The target is an archaeal protein with a putative pyridoxamine 5'-phosphate oxidase domain: MTVNLTDRMKAWIEAMGCHLCVATPEGVPFVVLGRYAEVTGNGEVAFALAQDEAKVIAPVLSENPRVAFGVSRQGGIRAAYQFKGTGELLRSGQAFDAVSGRAREEKGIDTAAVLLVRLTELYCTKPGYEAGQRLDGMPPEELDAWERQRWKDVPRKRD

The starting design is a 63-residue minibinder: SLFNPEINVNSISDDELFDLAAYYKYAVRHGDTESAAEGKALLDEVAEKFGDDPVVVEVLKNL

This is the structural model for those sequences.
């Protein structure tokens, strides 16, 4: 089953650094900053990890493939989503080469591993009564309508 | 299209500007040349009208 993403979610995932969260089977959490993220397919996000990030992530993923990450914008709390899925580390191959090449060009990252996350859960994390609402399983048109209703523009600031 | 068709550049909010920039970069990265051209035109218009606004300067610098 594929988690549907809106265009805004895709653009925000790629525009921001995402804190990547993993945990041991015992629940011990680890966090790294995912400096490069790319939406690579239907319900799929790739992170290009440098050596220091991969060093933290790889041992934990070997025991528990579950991953979480989120997006939010500093200063404007309008787009706040959490994504969960399962992660696989790629260290070679066509997908690795493509993502790592773009990460080097765009962010100067020397990629040690690509974390490929297949999404399974999607949550609204906008502060307020909608926080924690589960969004995975919505048909694409319903999700788009939901998002448009909740993320209306703020009053204009420029004349 | 990735862009809000009702966007008004003359009164664009900071949140709308951030979304416009994010959508533009997404379109460029993924080879959506039509959306990228549309986004570029809107961003150019913002730059023309508000090029000395500090928020606009920062957003355009990071494209």
């Amino acid at each position: 089953m594929t988690v549907n993403l809106t265009d805004r979610m895709k653009a925000w995932i790629e525009a921001m650094g995402c804190h990547l969260c993993v945990a041991t089977p015992e629940g011990v959490p680890f966090v790294v900053l995912g400096r490069y993220a790319e939406v690579t397919g239907n319900g799929e996000v790739a992170f290009a990890l440098a050596q220091d990030e991969a060093k933290v992530i790889a041992p934990v993923l070997s025991e528990n493939p579950r991953v979480a990450f989120g997006v939010s914008r500093q200063g404007g709390i309008r787009a706040a989503y959490q994504f969960k899925g399962t992660g696989e580390l790629l260290r070679s191959g066509q997908a690795f080469d493509a993502v790592s090449g773009r990460a080097r060009e765009e962010k100067g990252i020397d990629t040690a591993a690509v974390l490929l996350v297949r999404l399974t859960e999607l949550y609204c994390t906008k502060p307020g009564y909608e926080a924690g609402q589960r969004l995975d399983g919505m048909p694409p048109e319903e999700l788009d309508a939901w998002e448009r209703q909740r993320w209306k523009d703020v009053p204009r600031k420029r004349d | 299209s990735l862009f809000n068709p009702e966007i008004n550049v003359n009164s664009i909010s900071d949140d709308e500007l951030f979304d416009l920039a994010a959508y533009y970069k997404y379109a460029v990265r993924h080879g959506d040349t039509e959306s990228a051209a549309e986004g570029k035109a809107l961003l150019d218009e913002v730059a023309e009208k508000f090029g000395d606004d500090p928020v606009v300067v920062e957003v355009l610098k990071n494209l």

The site centres on a target helix bearing D7, R8, K10, A11, W12, E14 and A15. Around it lie M16, a strand from Y36 to V39, a loop carrying R73 and R78, and the arginine-rich end of the chain. The binder meets this surface mainly with its first helix. All structures and effects on binding are computed predictions, and none is measured. Each trial is compared with the parent sequence, the best design up to that point.

## Trial 1: position 5

The substitution is P to D at position 5, in the binder's opening loop, where proline makes no lasting contact with the target. Predicted binding rises, and the variant becomes the parent sequence. Aspartate also lacks a steady partner, so the contacts do not explain the gain.

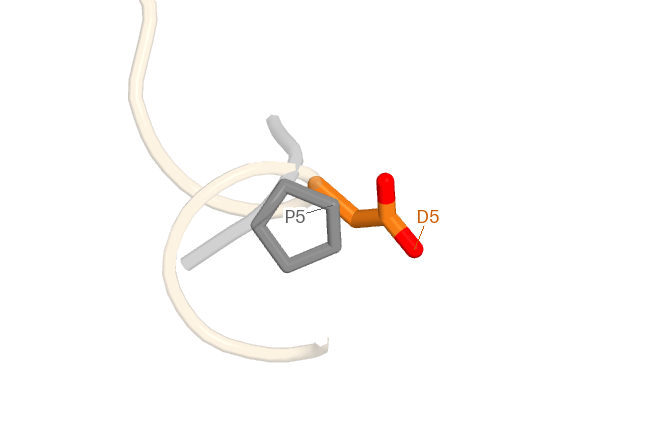
P to D at position 5, with no target residue near enough to draw; close-ups show old side chains in gray, new ones in orange and target residues in blue. Each close-up shows one of several predicted models, with close polar atoms joined by dashes; only those that persist from model to model count as bonds in the text.

## Trial 2: positions 4 and 6

N to K at position 4 accompanies E to G at position 6. In this loop, the asparagine has no regular partner and the glutamate grazes target R148 and W151. Modelled affinity improves, and both substitutions are kept. K4 lies against R148 despite their like charges, G6 stays clear of the target, and binder D5 now forms a salt bridge with R148. A more flexible loop may permit that pairing, but neither substitution can be credited alone.

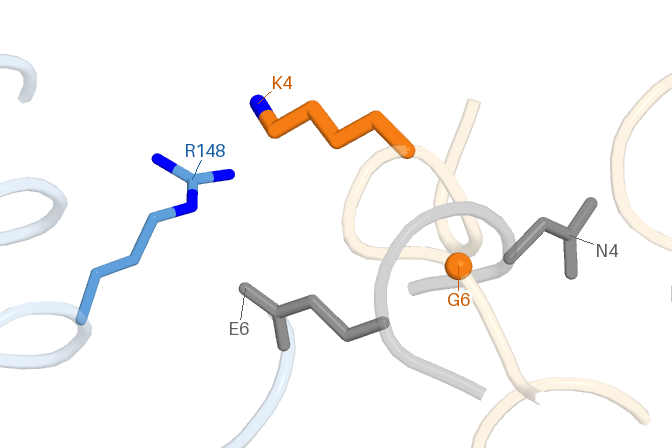
N to K at position 4 and E to G at position 6 near target R148, with the old binder laid onto the new pose.

## Trial 3: position 23

Y to K at position 23 replaces a first-helix ring that rests on target R8 and A11. The complex is expected to strengthen, and the lysine is carried forward. It leaves A11 and lies along target D7 and R8, while binder D19 settles against R8. A flexible, polar side chain may suit this charged patch better than a ring, with D7 offsetting the repulsion from R8.

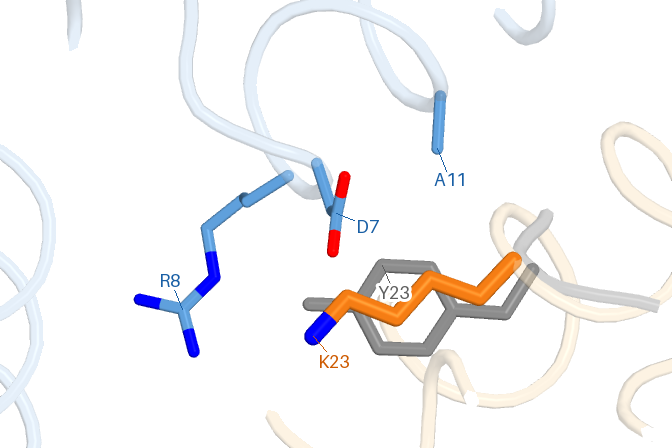
Y to K at position 23, beside target D7, R8 and A11.

## Trial 4: positions 11 and 23

This trial pairs S to E at position 11 with K to M at position 23. The loop serine brushes target R156, K157 and R158, and the lysine lies along target D7 and R8. Binding drops in the prediction, so the parent sequence stays. E11 only skims target P155 and R156, and M23 trades D7 for A11. Losing the charge near D7 may matter, though either substitution could be responsible.

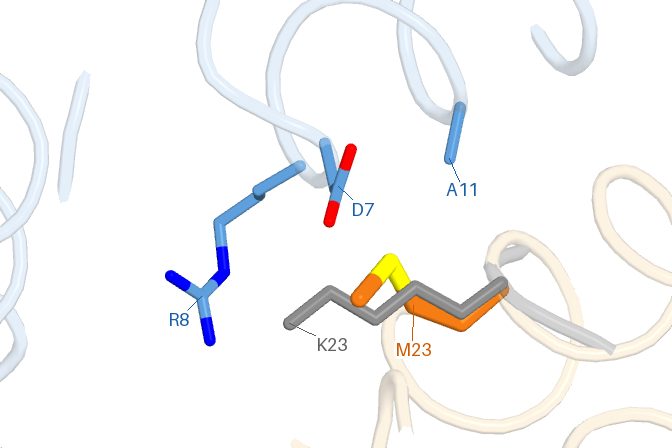
K to M at position 23, beside target D7, R8 and A11.

## Trial 5: position 18

F to V at position 18 shrinks a first-helix side chain nestled against target W12, M16 and R73. Predicted affinity falls below that of the parent sequence. Valine loses these partners and touches target I77 instead. It is probably too short to fill the space that the ring occupies.

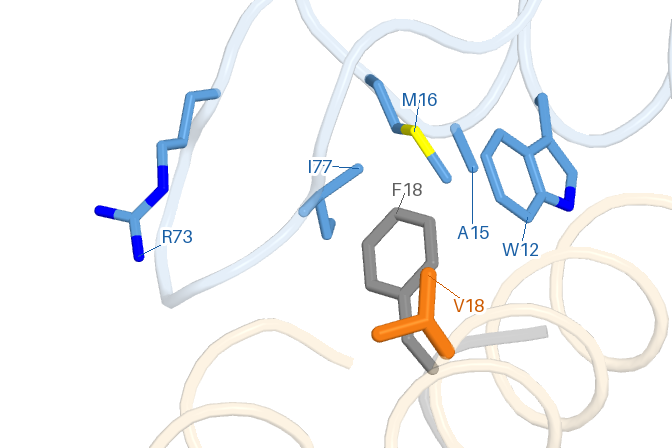
F to V at position 18, among target W12, A15, M16, R73 and I77.

## Trial 6: position 16

E to D at position 16 shortens a first-helix acid that forms a salt bridge with target R156. The complex is expected to be about as strong as before, and the parent sequence is retained. Aspartate pairs with target R8 instead, so one salt bridge apparently makes up for the other.

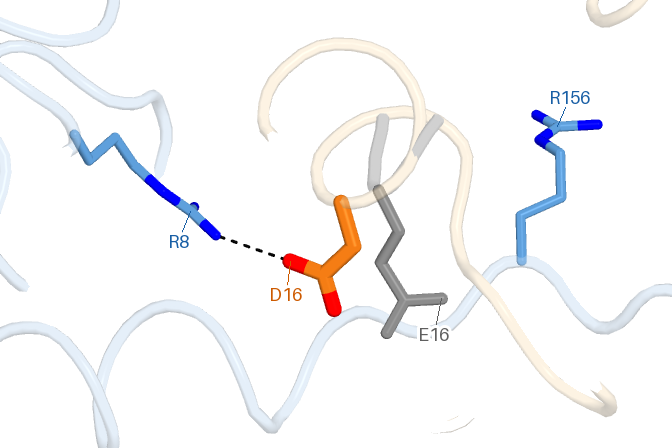
E to D at position 16, with target R8 and R156.

## Trial 7: position 16

E to L at position 16 exchanges the same partner of target R156 for a hydrophobic residue. Modelled binding drops, and glutamate stays. Leucine rests against target D153 and cannot form a salt bridge, which suggests that negative charge is useful here.

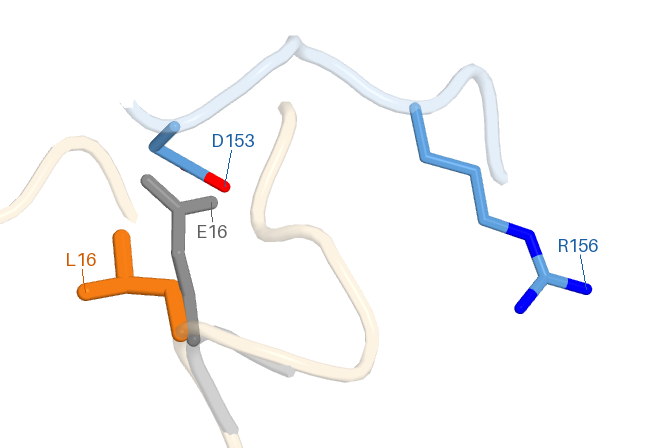
E to L at position 16, with target D153 and R156.

## Trial 8: position 15

D to E at position 15 lengthens a first-helix acid that pairs with target R73, touches I77 and W151, and hydrogen-bonds to the I77 backbone. Predicted affinity is essentially retained, and the parent sequence stands. Glutamate moves the salt bridge to target R78 and hydrogen-bonds to the backbone of I77 and R78. This loop seems to accommodate either length of acid.

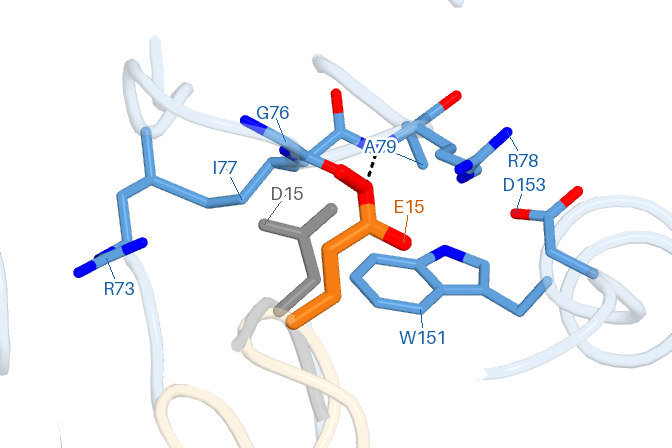
D to E at position 15, near target R73, G76, I77, R78 and W151.

## Trial 9: position 26

Y to D at position 26 removes a first-helix ring lying across target K10, A11, E14 and V39. The complex is expected to weaken greatly, and the substitution is discarded. The variant cannot be placed on the target with confidence, so its contacts are unknown. Plausibly, aspartate gives up a broad packing surface while bringing negative charge close to E14.

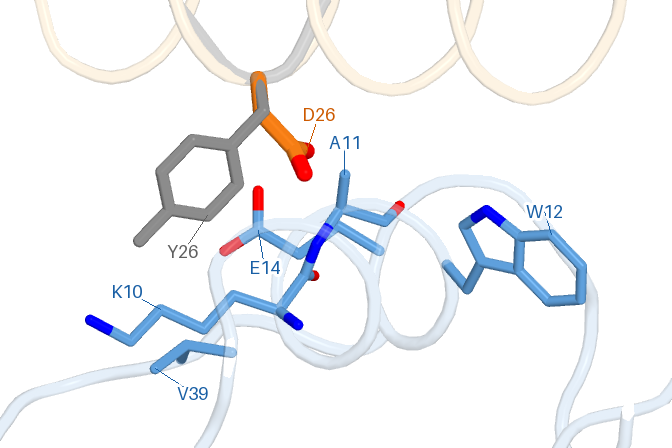
Y to D at position 26 near target K10, A11, E14 and V39, with the variant laid onto the earlier design's pose.

## Trial 10: positions 2 and 5

L to K at position 2 comes with D to N at position 5. The leucine touches target D7, and the aspartate pairs with target R148. Binding drops sharply in the model, and neither substitution is kept. K2 still touches D7, but the neutral N5 loses hold of R148. The broken salt bridge is a likely cause, although the lysine may contribute.

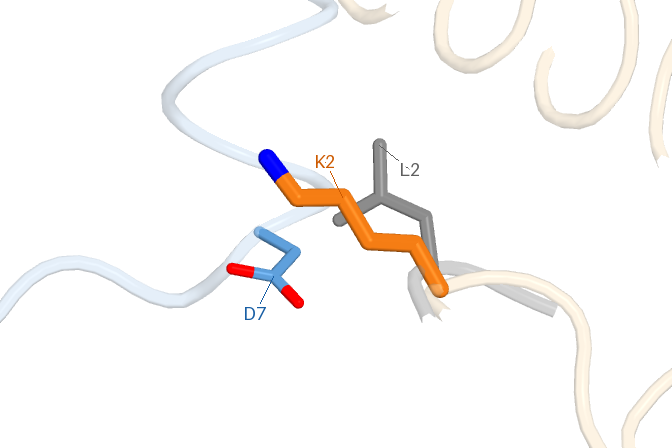
L to K at position 2, beside target D7.

## Trial 11: positions 5 and 16

D to T at position 5 is combined with E to D at position 16, altering the acids paired with target R148 and R156, respectively. Computed affinity diminishes, leaving the parent sequence in place. T5 only grazes R148, while D16 pairs with target R8 and approaches the like-charged D153. Because D16 alone makes little difference in trial 6, suspicion falls on the lost charge at position 5.

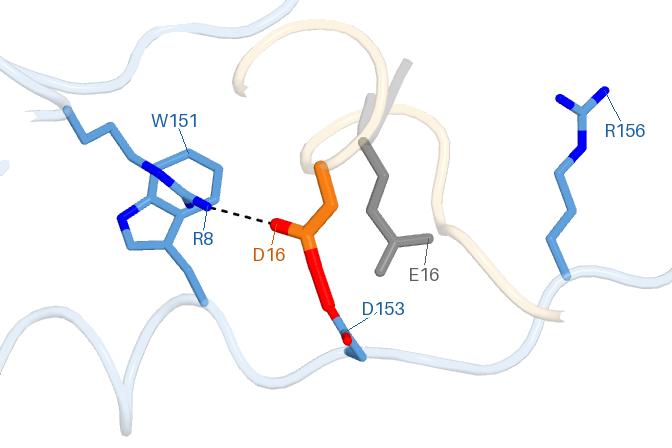
E to D at position 16, among target R8, W151, D153 and R156.

## Trial 12: position 30

H to K at position 30 replaces a first-helix histidine that leans on target E14 and hydrogen-bonds to it. A weaker complex is predicted, so histidine stays. Lysine forms a salt bridge with E14, but the ring's packing is gone and binder A22 slips off target A11. Close fit may count for more here than complementary charge.

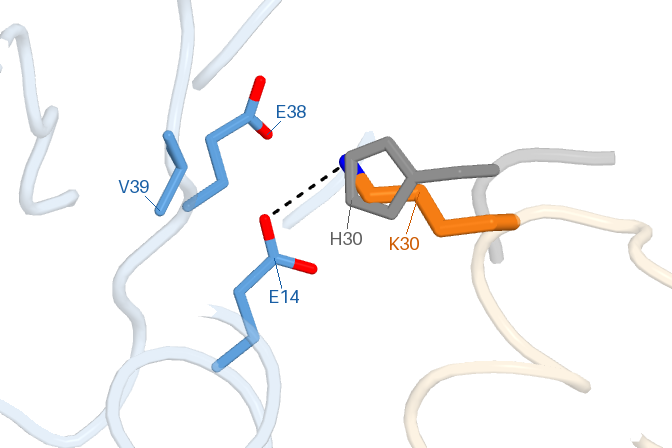
H to K at position 30, near target E14, E38 and V39.

## Trial 13: positions 5 and 30

D to E at position 5 joins H to N at position 30, changing the partners of target R148 and E14, respectively. Predicted binding falls steeply, and the pair is dropped. E5 touches R148 without a salt bridge, and N30 keeps a hydrogen bond to E14 without the packing. Each preserves only part of an interaction, and their shares of the loss cannot be separated.

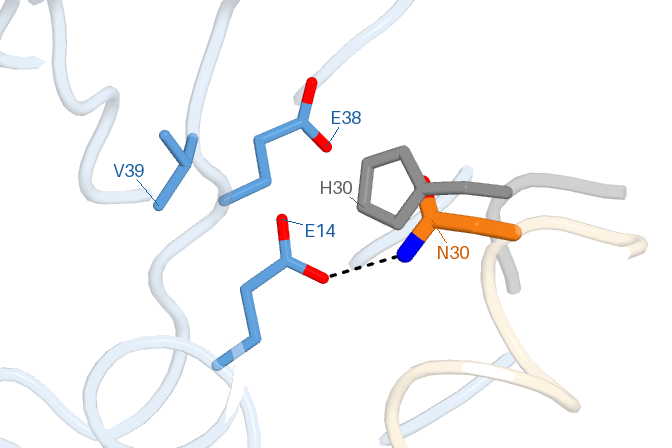
H to N at position 30, near target E14, E38 and V39.

## Trial 14: position 22

A to M at position 22 enlarges a small first-helix residue facing target A11. Modelled affinity declines, and alanine is retained. Methionine reaches target W12 and A15 as well as A11, while binder D15 loses touch with target I77. The added bulk may disturb how closely the helices sit together.

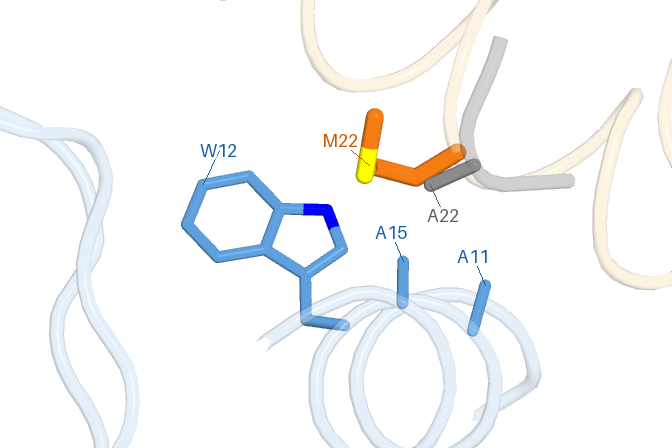
A to M at position 22, against target A11, W12 and A15.

## Trial 15: position 14

D to S at position 14, at the start of the first helix, removes an acid paired with target R158. The complex is expected to strengthen, and this variant becomes the parent sequence. Serine hydrogen-bonds to target R73 through both side chain and backbone, and binder D15 meets target R78. Binder I12 and F50 let go of R158. Engaging the R73 loop appears more valuable than holding the target's tail.

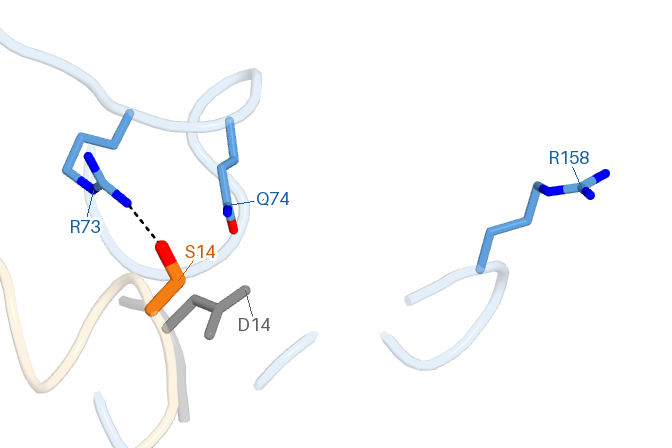
D to S at position 14, with target R73, Q74 and R158.

## Trial 16: positions 5 and 52

D to Y at position 5 is tested with D to K at position 52. The former aspartate pairs with target R148, while the latter, in a later loop, has no steady partner. Predicted binding drops, and the parent sequence stays. Y5 touches R148 without a salt bridge, and K52 remains unengaged. The binder shifts, losing the backbone hydrogen bond from its S14 to target R73. The result fits a preference for aspartate at position 5 without isolating it.

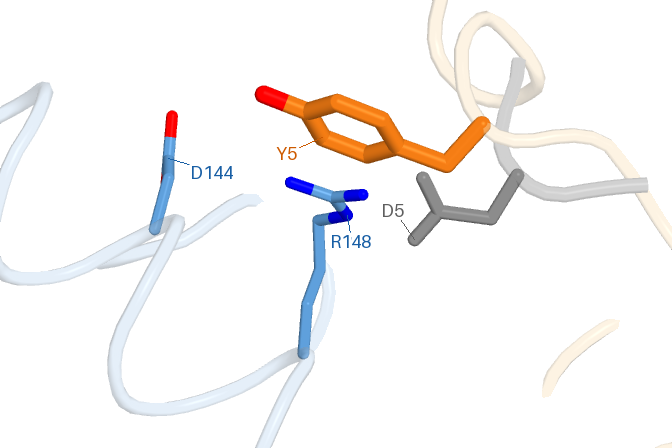
D to Y at position 5, near target D144 and R148.

## Trial 17: position 23

K to F at position 23 puts a ring in place of the lysine lying against target R8. Computed affinity diminishes greatly, and lysine is kept. Phenylalanine touches target D7, R8 and A11, but binder D19 loses its packing against R8, and binder S14 its backbone bond to target R73. As with the original tyrosine, a ring here may unsettle neighbouring interactions.

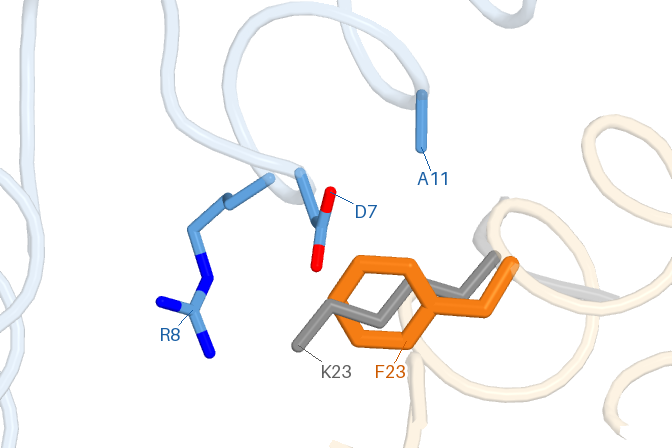
K to F at position 23, beside target D7, R8 and A11.

## Trial 18: position 16

E to K at position 16 reverses the charge of a residue that now rests against target R78. The complex is expected to weaken, and glutamate remains. Lysine touches target W151 and pairs with D153, but the binder shifts, loosening its D5 from target R148 and its D15 from target R78. A positive charge probably fits poorly among so many arginines.

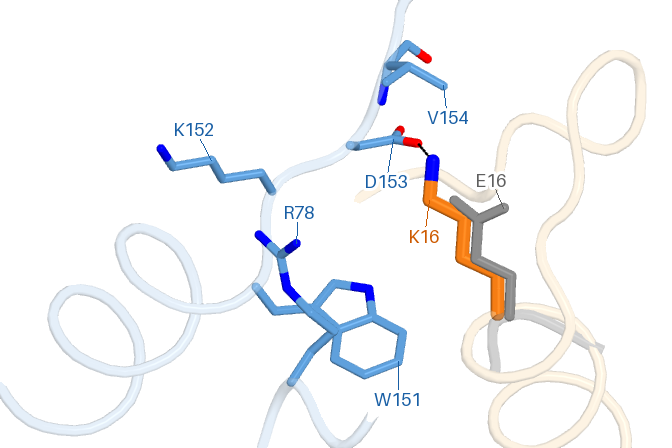
E to K at position 16, near target R78, W151, K152 and D153.

## The final design and its target

The best design overall comes from trial 15: SLFKDGINVNSISSDELFDLAAKYKYAVRHGDTESAAEGKALLDEVAEKFGDDPVVVEVLKNL

It differs from the start at K4, D5, G6, S14 and K23. It is predicted to bind far better, with a confidently modelled interface.

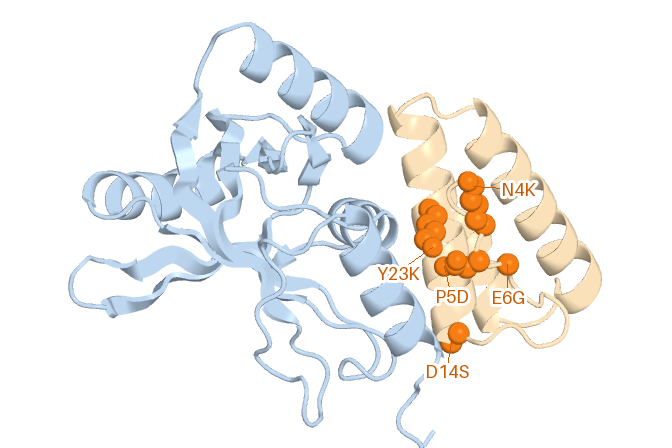
The final complex, with the target in pale blue, the binder in pale orange and side chains that differ from the start as orange spheres.

The predictions favor a binder helix that fits closely against the target helix. It carries aromatic F18 against target W12, M16 and R73, small A22 opposite target A11, and aromatic Y26 across target K10, A11 and E14. Binder H30 both contacts and hydrogen-bonds to target E14. Binder R29 pairs with target E14 and E106, and binder D19 with target R8, although neither position is varied here.

Around this core, the models favor serine at position 14 for target R73, an acid of either length at positions 15 and 16, and lysine at position 23. They also point to aspartate at position 5 for target R148, though its replacements all come with a second substitution.

The predictions argue against small replacements at positions 18 and 26, bulk at 22, aromatic rings at 23, and leucine or lysine at 16. A new salt bridge is not enough in itself, since lysines at 16 and 30 each make one and still lower predicted binding.